Our target is a bacterial protein containing a DUF4304 domain, and its sequence here may cover only part of the whole: MAKLKDLEKYIGYEFSSGCYTGDDYKSFQTKYINFLKNMCRNNHWQLVNVGKNHYCFSAFIKSAENKCVYISIPDVRYFSNEWYDHILIRTAENETDYRGGFNNYTSLDGLEGAVADLLEDLPF

The site combines several strands with neighboring loops rich in aromatic side chains. Against it we have a nanobody, which starts as: QVQLVESGGGLVQAGGSLRLSCAASGSLSNAEAMGWYRQAPGKQRELVAAIIFGVGTFYADSVKGRFTLSRDNAKNTVYLQMNSLKPEDTAVYYCNVNLYPEYWGQGTQVTVSS

Here is the predicted structure of the unmutated complex.
């Protein structure tokens, strides 16, 4: 089970390049996905549409009531000192709404609470 | 739908400068980032510089201190000012914006002669 400690080692981490490009980043992605899955399981949320674009690693989180929040982290290979405290979070109409509401930012250790707060603020 | 148009490439002597532009048409509502990639013949495409809105600007180590990424006051255009150019900067430069689906320009050739 991935924990915050398993991810904190990637703060300021210098990822490999050359023939080793991608192996340590793949390890980060696996741990991050598993952390998100555990967070969602503990809250009865669903993690949906996990994906990587060229700059960010994103996903949607759905409540049991089908309310959606979009989350996105900057690529930790390039923003190694910024990613932990600059997780983008915003409301979304559904799990394919990449345009969403107002951008907010949180830290990884505050992510669970921030998602819960956004889901509570959505109208019924 | 978004269309990206790169311009400003060309042939320049080592030590010279070029300014690349990437103009977007269409909606960029809530785009998270825009950036520049380059690809030399036989090499993988690499990130050169990116701006992640609300977060900051990244530069590849090979271009830090020489290249500067900026936006104009209207948020549909980013610029890459390239100074102190070296032959190893020779590549096709691509602009990208992270929307879903992502959008790429067609590329602009930069050639730096020794």
């Amino acid at each position: 089970m991935a924990k915050l400690k398993d991810l904190e080692k990637y703060i300021g981490y210098e990822f490999s390049s050359g023939c080793y490009t991608g192996d340590d980043y793949k390890s980060f992605q696996t741990k991050y996905i598993n952390f998100l899955k555990n967070m969602c399981r503990n809250n009865h949320w669903q993690l949906v549409n996990v994906g990587k674009n060229h700059y960010c690693f994103s996903a949607f989180i759905k409540s049991a009531e089908n309310k959606c929040v979009y989350i996105s982290i900057p690529d930790v290979r390039y923003f190694s000192n910024e990613w932990y405290d600059h997780i983008l979070i915003r409301t979304a109409e559904n799990e394919t709404d990449y345009r969403g509401g107002f951008n907010n930012y949180t830290s990884l250790d505050g992510l669970e609470g921030a998602v819960a707060d956004l889901l509570e603020d959505l109208p019924f | 739908q978004v269309q990206l148009v790169e311009s400003g490439g060309g042939l320049v002597q080592a030590g010279g400068s070029l300014r690349l532009s990437c103009a977007a048409s269409g909606s960029l509502s809530n785009a998270e980032a825009m950036g520049w990639y380059r690809q030399a013949p036989g090499k993988q495409r690499e990130l050169v510089a990116a701006i992640i809105f609300g977060v900051g600007t990244f530069y590849a180590d090979s271009v830090k201190g020489r290249f500067t990424l900026s936006r104009d006051n209207a948020k549909n255009t980013v610029y890459l000012q390239m100074n102190s150019l070296k032959p190893e900067d020779t590549a096709v430069y691509y602009c990208n914006v992270n929307l879903y689906p992502e959008y790429w320009g067609q590329g602009t050739q930069v050639t730096v002669s020794s």

Every structure and binding effect I describe is computed, and however reasonable it looks, none has been measured. Numbering runs sequentially along each chain, with no antibody scheme. Substitutions are always in the binder, and each design is made from the best so far, which I call the parent sequence.

We begin with Phe58 to Leu and Val97 to Ile. Phe58, in CDR2, rests against the target's Tyr78 and Phe79, while Val97, in CDR3, has no lasting contact. According to the prediction, the pair makes the binder no better or worse at holding the target, so the parent sequence stays. Leu58 reaches the same rings and Ile97 remains uninvolved, suggesting that another hydrophobic side chain can serve at 58.

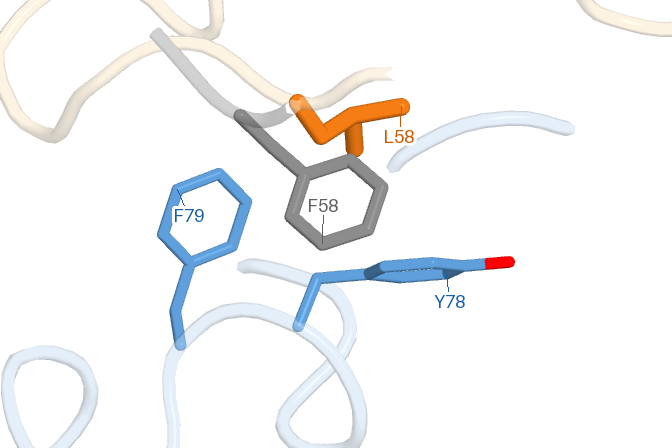
Phe58 to Leu beside target Tyr78 and Phe79, with the old side chain gray, the new one orange and target residues blue. In every panel, a dashed line is a polar contact in that particular model; the discussion ignores those that don't recur across predictions.

The next design pairs Phe58 to Leu with Asn96 to Asp. Asn96, in CDR3, lies against the target's Tyr55 and hydrogen bonds to it through both backbone and side chain. Of the parent sequence and this variant, neither is the better predicted binder, and nothing is kept. Asp96 bonds to target His54 and Tyr55 but gives up the backbone bond, perhaps an even trade.

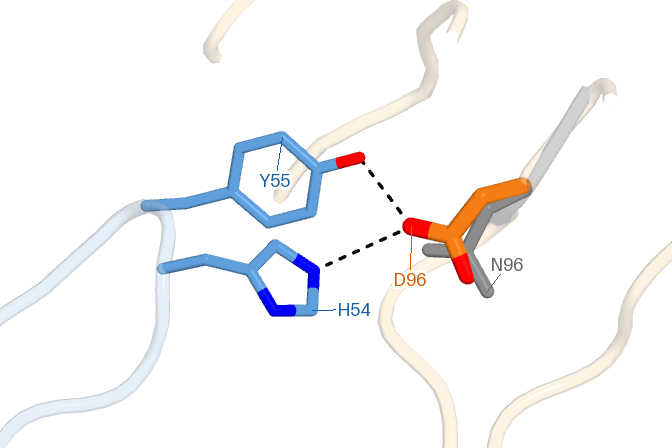
Asn96 to Asp near target His54 and Tyr55, with the old binder overlaid on the new pose.

Now take Phe53 to Asp in CDR2, with Asn98 to Tyr and Glu102 to Gln in CDR3. The backbone of Phe53 bonds to target Tyr105, Asn98 touches target Asn53 and Tyr55, and Glu102 bonds to target His54. The computed verdict on this variant is strongly destabilizing for binding. No reliable pose emerges, so the contacts cannot tell us why.

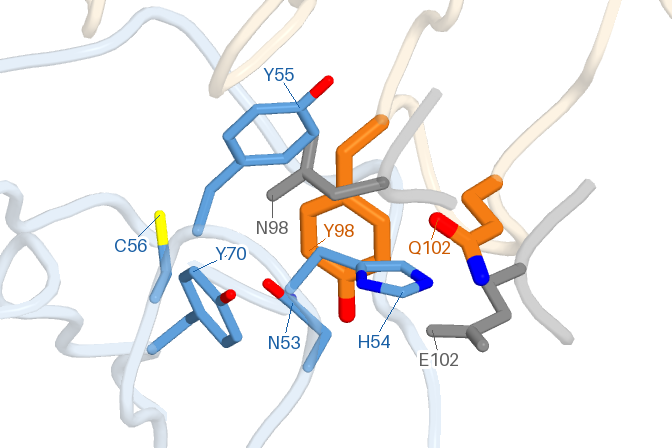
Asn98 to Tyr and Glu102 to Gln, with target Asn53, His54, Tyr55, Cys56 and Tyr70.

Then come Asn30 to Ser and Gly35 to Asp in CDR1, with Gly56 to Tyr in CDR2. Asn30 hydrogen bonds with target Arg90, Arg99 and Gly100, the backbone of Gly35 bonds to target Tyr55, and Gly56 grazes target Phe79. I'd call this set a predicted loser for binding. Its placement is uncertain, so crowding of Tyr55 by the new aspartate is only a guess.

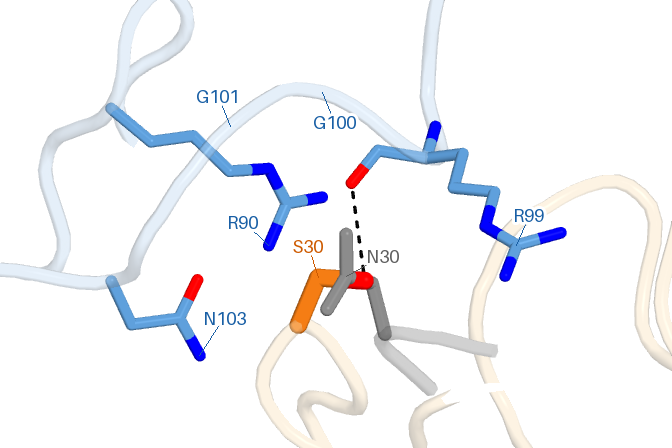
Asn30 to Ser among target Arg90, Arg99, Gly100, Gly101 and Asn103.

What about Gly56 to Ile with Asn96 to Tyr? These replace the glycine near target Phe79 and the asparagine bonded to target Tyr55. If both are introduced, binding is expected to stay about the same, so we still have our starting sequence. The pose shifts: Ile56 meets target Phe79, Glu82 and His86, and Tyr96 bonds to target His54. Meanwhile the binder's Asn30 lets go of target Arg90 and Arg99, so gains and losses may cancel.

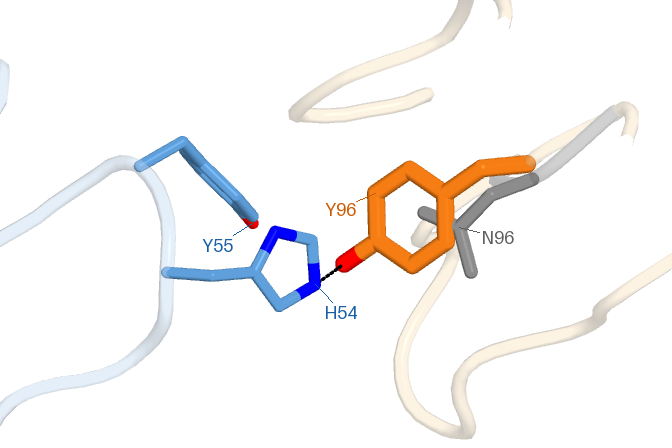
Asn96 to Tyr beside target His54 and Tyr55, with the old binder superimposed on the new pose.

Next we have Phe58 to Tyr and Tyr100 to Val. Phe58 sits on target Tyr78 and Phe79, and Tyr100, in CDR3, leans on target Tyr98. The prediction says these substitutions make the binder better at holding the target, and both enter the parent sequence. Tyr58 keeps its aromatic partners, the backbone of Val100 bonds to target His54, and the binder's Asn98 now bonds to the backbone of target Asn53. CDR3 may be better seated, though I can't credit either substitution alone.

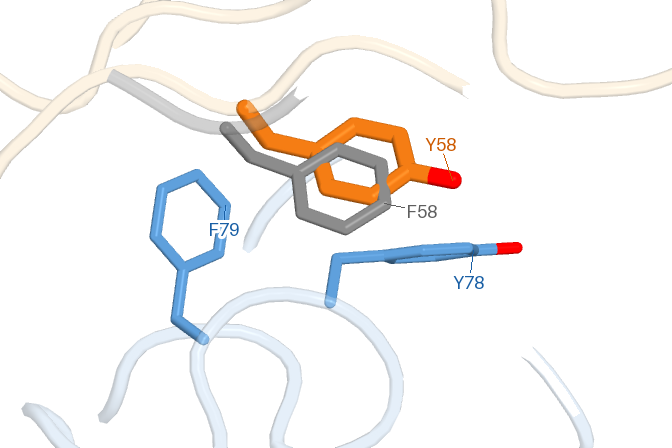
Phe58 to Tyr with target Tyr78 and Phe79.

On that background come Met34 to Ile, in CDR1, and Asn98 to Glu. Met34 only brushes target Tyr55, and Asn98 has that bond to the backbone of target Asn53. Of the two sequences, the better predicted binder is the parent, by far. Ile34 still only brushes Tyr55, while Glu98 touches it and bonds to the side chain of Asn53. The binder's Leu99 and Pro101 lose contacts, so CDR3 may be disturbed, but the cause is unclear.

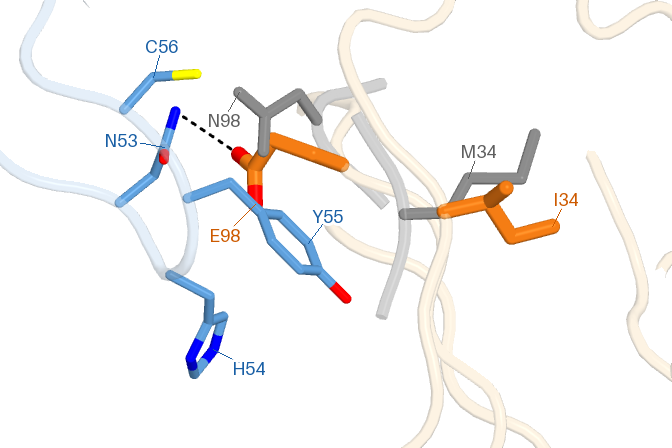
Asn98 to Glu and Met34 to Ile along target residues Asn53 through Cys56.

Another design combines Gly56 to Leu, Asn98 to Glu and Val100 to Tyr. Gly56 hardly reaches target Phe79, while Asn98 and Val100 bond to target Asn53 and His54 respectively. The computed verdict here is strongly stabilizing for binding, and all three are carried forward. In a shifted pose, Leu56 lies against target Phe79, Glu82 and His86, and Glu98 touches target Asn53. Tyr100 returns to target Tyr98 and also bonds to target Asn53 and Tyr70. The binder's Phe53 settles onto target Cys56, Ser72 and Pro74, while its Asn30 loses hydrogen bonds. Since Glu98 also appeared in the previous design, and Tyr100 was there at the start, I suspect the benefit depends on the combination and its new fit.

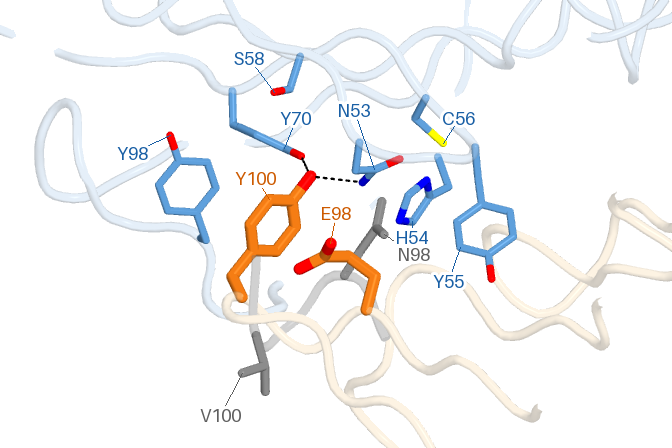
Asn98 to Glu and Val100 to Tyr, with target residues including Asn53, Tyr70 and Tyr98.

From this parent sequence, consider Glu32 to Leu, Ile52 to Thr and Asn96 to Ser. Glu32, in CDR1, bonds to target Tyr70 and Ser72. Ile52, in CDR2, nestles among target Tyr55, Cys56, Pro74 and Phe79, and Asn96 bonds to that same Tyr55. On the prediction, I'd call this a heavy loser. Ser96 stays on Tyr55, but Leu32 makes only glancing contacts and Thr52 retains just Phe79. Losing hydroxyl partners at one position and hydrophobic packing at another could both contribute.

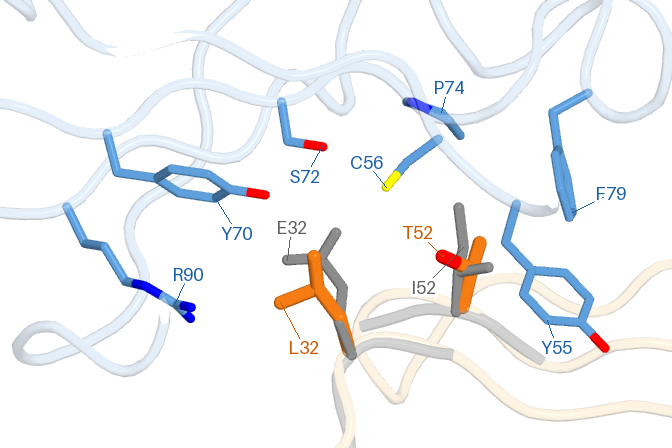
Ile52 to Thr and Glu32 to Leu, with target residues including Tyr55, Tyr70, Ser72, Pro74 and Phe79.

Now Gly35 to Asn accompanies Ile52 to Leu, changing the glycine whose backbone bonds to target Tyr55 and the isoleucine packed beside that ring. If these go in, binding is predicted to weaken sharply. Asn35 makes its own bond to Tyr55, and Leu52 loses only target Cys56. Such modest changes don't explain the drop, although the space around Tyr55 may be sensitive to shape.

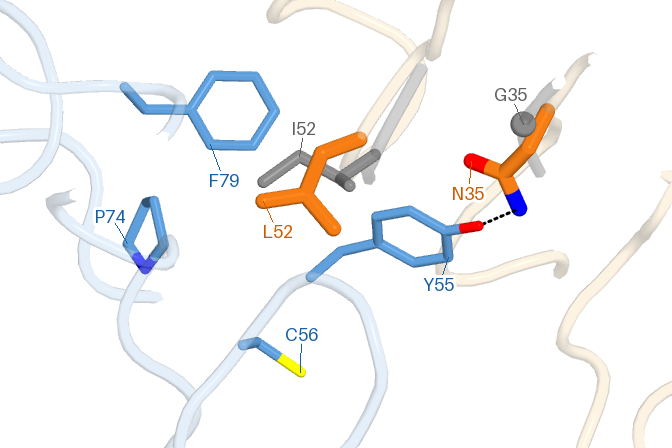
Ile52 to Leu and Gly35 to Asn around target Tyr55, Cys56, Pro74 and Phe79.

The following design has Glu32 to Gly, Ile52 to Leu and Phe53 to Tyr. Glu32 holds target Tyr70 and Ser72, Ile52 adjoins target Tyr55, and Phe53 covers target Cys56, Ser72, Pro74, Leu88 and Tyr105. As modelled, these make the binder worse at holding the target. Tyr53 adds hydrogen bonds to Ser72, but Gly32 holds nothing and Leu52 slips off Tyr55 and Cys56. The new bonds apparently fail to repay those losses.

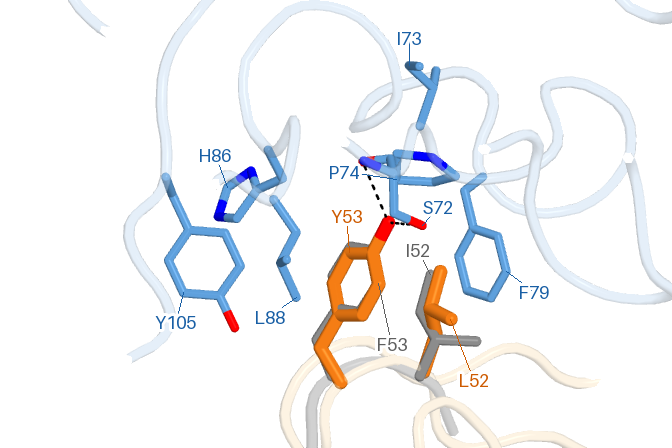
Phe53 to Tyr and Ile52 to Leu, with target residues including Ser72, Pro74, Phe79, Leu88 and Tyr105.

Let's turn to Tyr58 to Asp with Glu102 to Asp. Tyr58 rests on target Tyr78 and Phe79, and Glu102 bonds to target His54. Between parent sequence and variant, the prediction overwhelmingly prefers the parent. Asp58 bonds to target Tyr55 but leaves the aromatic pair, and Asp102 has no stable partner. A small charged group is probably poor cover for those rings, and the shorter acid at 102 may not reach the histidine.

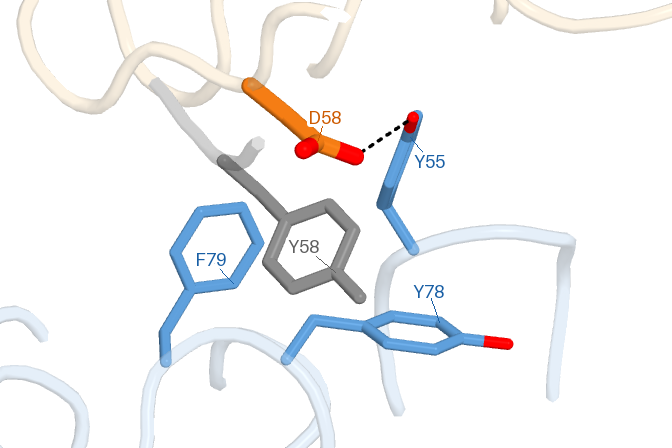
Tyr58 to Asp with target Tyr55, Tyr78 and Phe79.

Here is Glu32 to Leu with Phe53 to Met, replacing the acid bonded to target Tyr70 and Ser72 and the ring spread across the nearby strands. The modelled verdict is severely destabilizing for binding. Leu32 touches target Cys56, and Met53 keeps much of the ring's footprint. Leucine's side chain cannot accept hydrogen bonds, a plausible cost, though flexible methionine may share the blame.

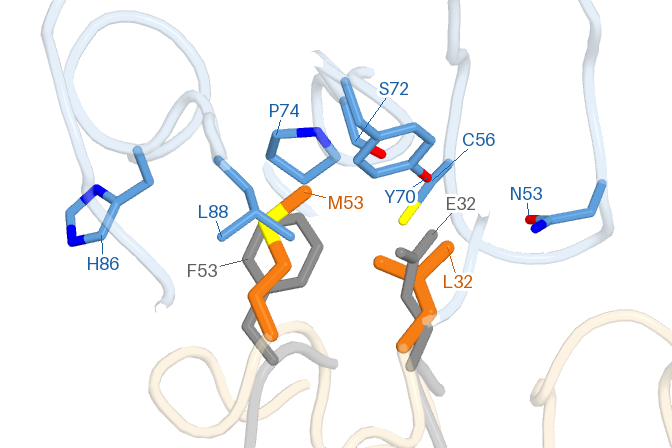
Phe53 to Met and Glu32 to Leu, with target residues including Cys56, Tyr70, Ser72, Pro74 and Leu88.

Suppose we combine Phe53 to Tyr with Tyr100 to Asp. Phe53 lies over the patch around target Pro74, while Tyr100 bonds to target Asn53 and Tyr70 and touches target Tyr98. I'd call this a big loser for predicted binding. Tyr53 preserves the packing and adds bonds to target Ser72 and Ile73, whereas Asp100 keeps only Tyr98. I suspect the loss at 100, but burying a hydroxyl at 53 could also cost something.

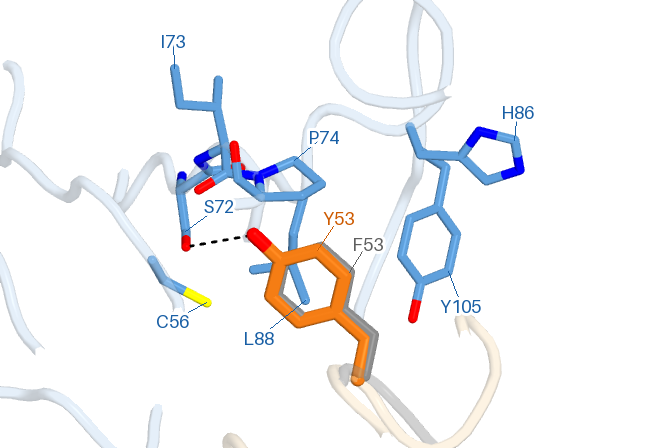
Phe53 to Tyr, with target residues including Ser72, Ile73, Pro74, Leu88 and Tyr105.

Within CDR2, we next have Ile52 to Glu and Thr57 to Ile. Ile52 sits among target Tyr55, Cys56, Pro74 and Phe79, and Thr57 skims that Phe79. With these introduced, binding is expected to weaken greatly. Ile57 remains peripheral, while Glu52 loses Cys56 and bonds to the backbone of target Asp75. Stripping water from a charge in such hydrophobic surroundings probably costs more than the bond returns.

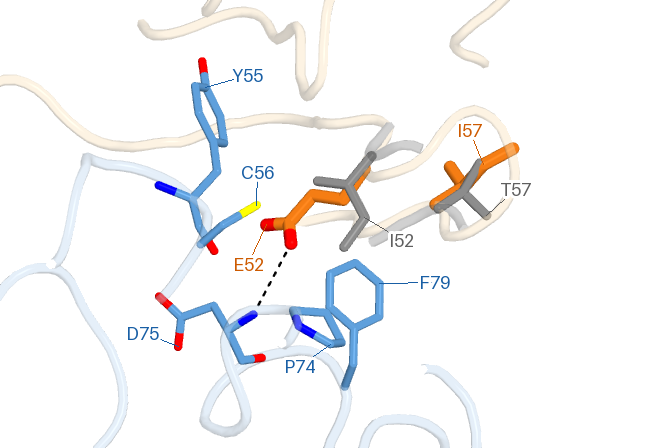
Ile52 to Glu and Thr57 to Ile near target Tyr55, Cys56, Pro74, Asp75 and Phe79.

Take Tyr58 to Ser and Tyr100 to Asp. The first tyrosine contacts target Tyr78 and Phe79, the second target Asn53, Tyr70 and Tyr98. According to the prediction, the binder becomes far worse at holding the target. There is no trustworthy pose to inspect, but the result echoes the other designs that put small polar residues at these positions.

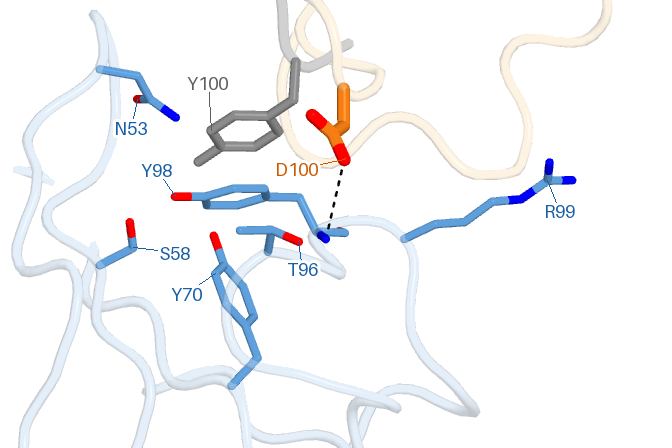
Tyr100 to Asp, with target residues including Asn53, Tyr70 and Tyr98.

Now consider Leu56 to Pro, Tyr58 to Ile and Asn96 to Ile. Leu56 touches target Phe79, Glu82 and His86, Tyr58 covers the aromatic pair, and Asn96 bonds to target Tyr55. Of the two sequences, the parent is much the better predicted binder. The variant cannot be placed with confidence. Proline might distort CDR2, and isoleucine at 96 has no polar side chain to offer, but these are conjectures.

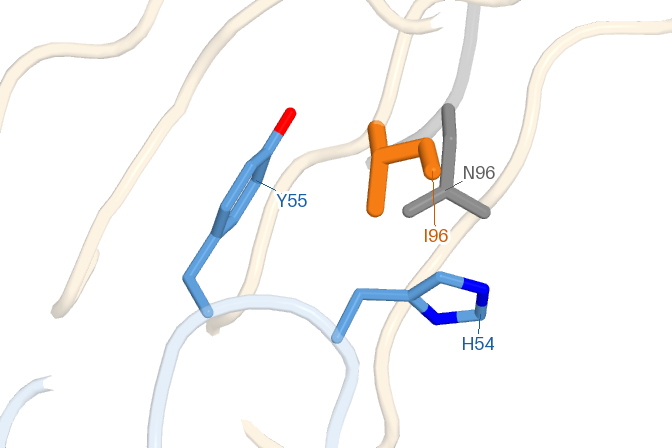
Asn96 to Ile beside target His54 and Tyr55.

The best design overall therefore carries Gly56 to Leu, Phe58 to Tyr and Asn98 to Glu, with Tyr100 restored. It is predicted to bind far better than the start, in a confidently modelled pose, and its sequence is: QVQLVESGGGLVQAGGSLRLSCAASGSLSNAEAMGWYRQAPGKQRELVAAIIFGVLTYYADSVKGRFTLSRDNAKNTVYLQMNSLKPEDTAVYYCNVELYPEYWGQGTQVTVSS

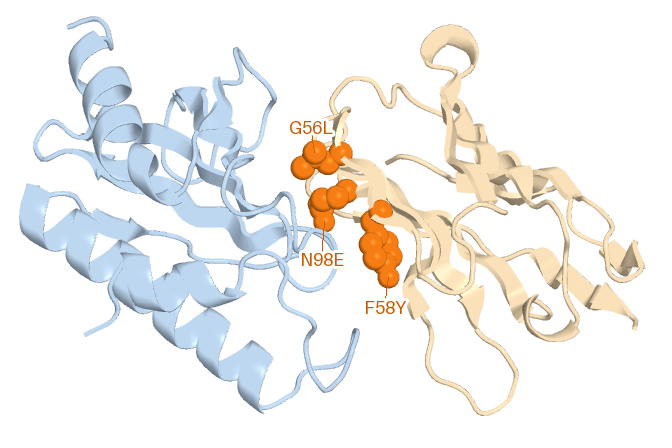
The final complex, with the target pale blue, the binder pale orange and side chains that differ from the start as orange spheres.

So what does this target want? The predictions favor enclosing its Tyr55 with the binder's small Ala33, Gly35 and Ala50, larger Tyr37, Leu47 and Ile52, and a hydrogen bonding partner at 96. Beside it, target His54 is met by the binder's Tyr37, Trp104 and a long acid at 102. In CDR2 they favor hydrophobic coverage: isoleucine at 52, phenylalanine at 53 over the strands, leucine at 56, and tyrosine at 58, where leucine matched phenylalanine early on. They also favor polar groups that reach target Tyr70, supplied by Glu32 and Tyr100, while the value of Glu98 seems to depend on its neighbors.

The predictions discourage charge or altered shape at 52, added bulk at 35, small polar residues at 58 or 100, and removing the acid at 32. Those substitutions all arrived with others, so treat each warning as an inference from combinations.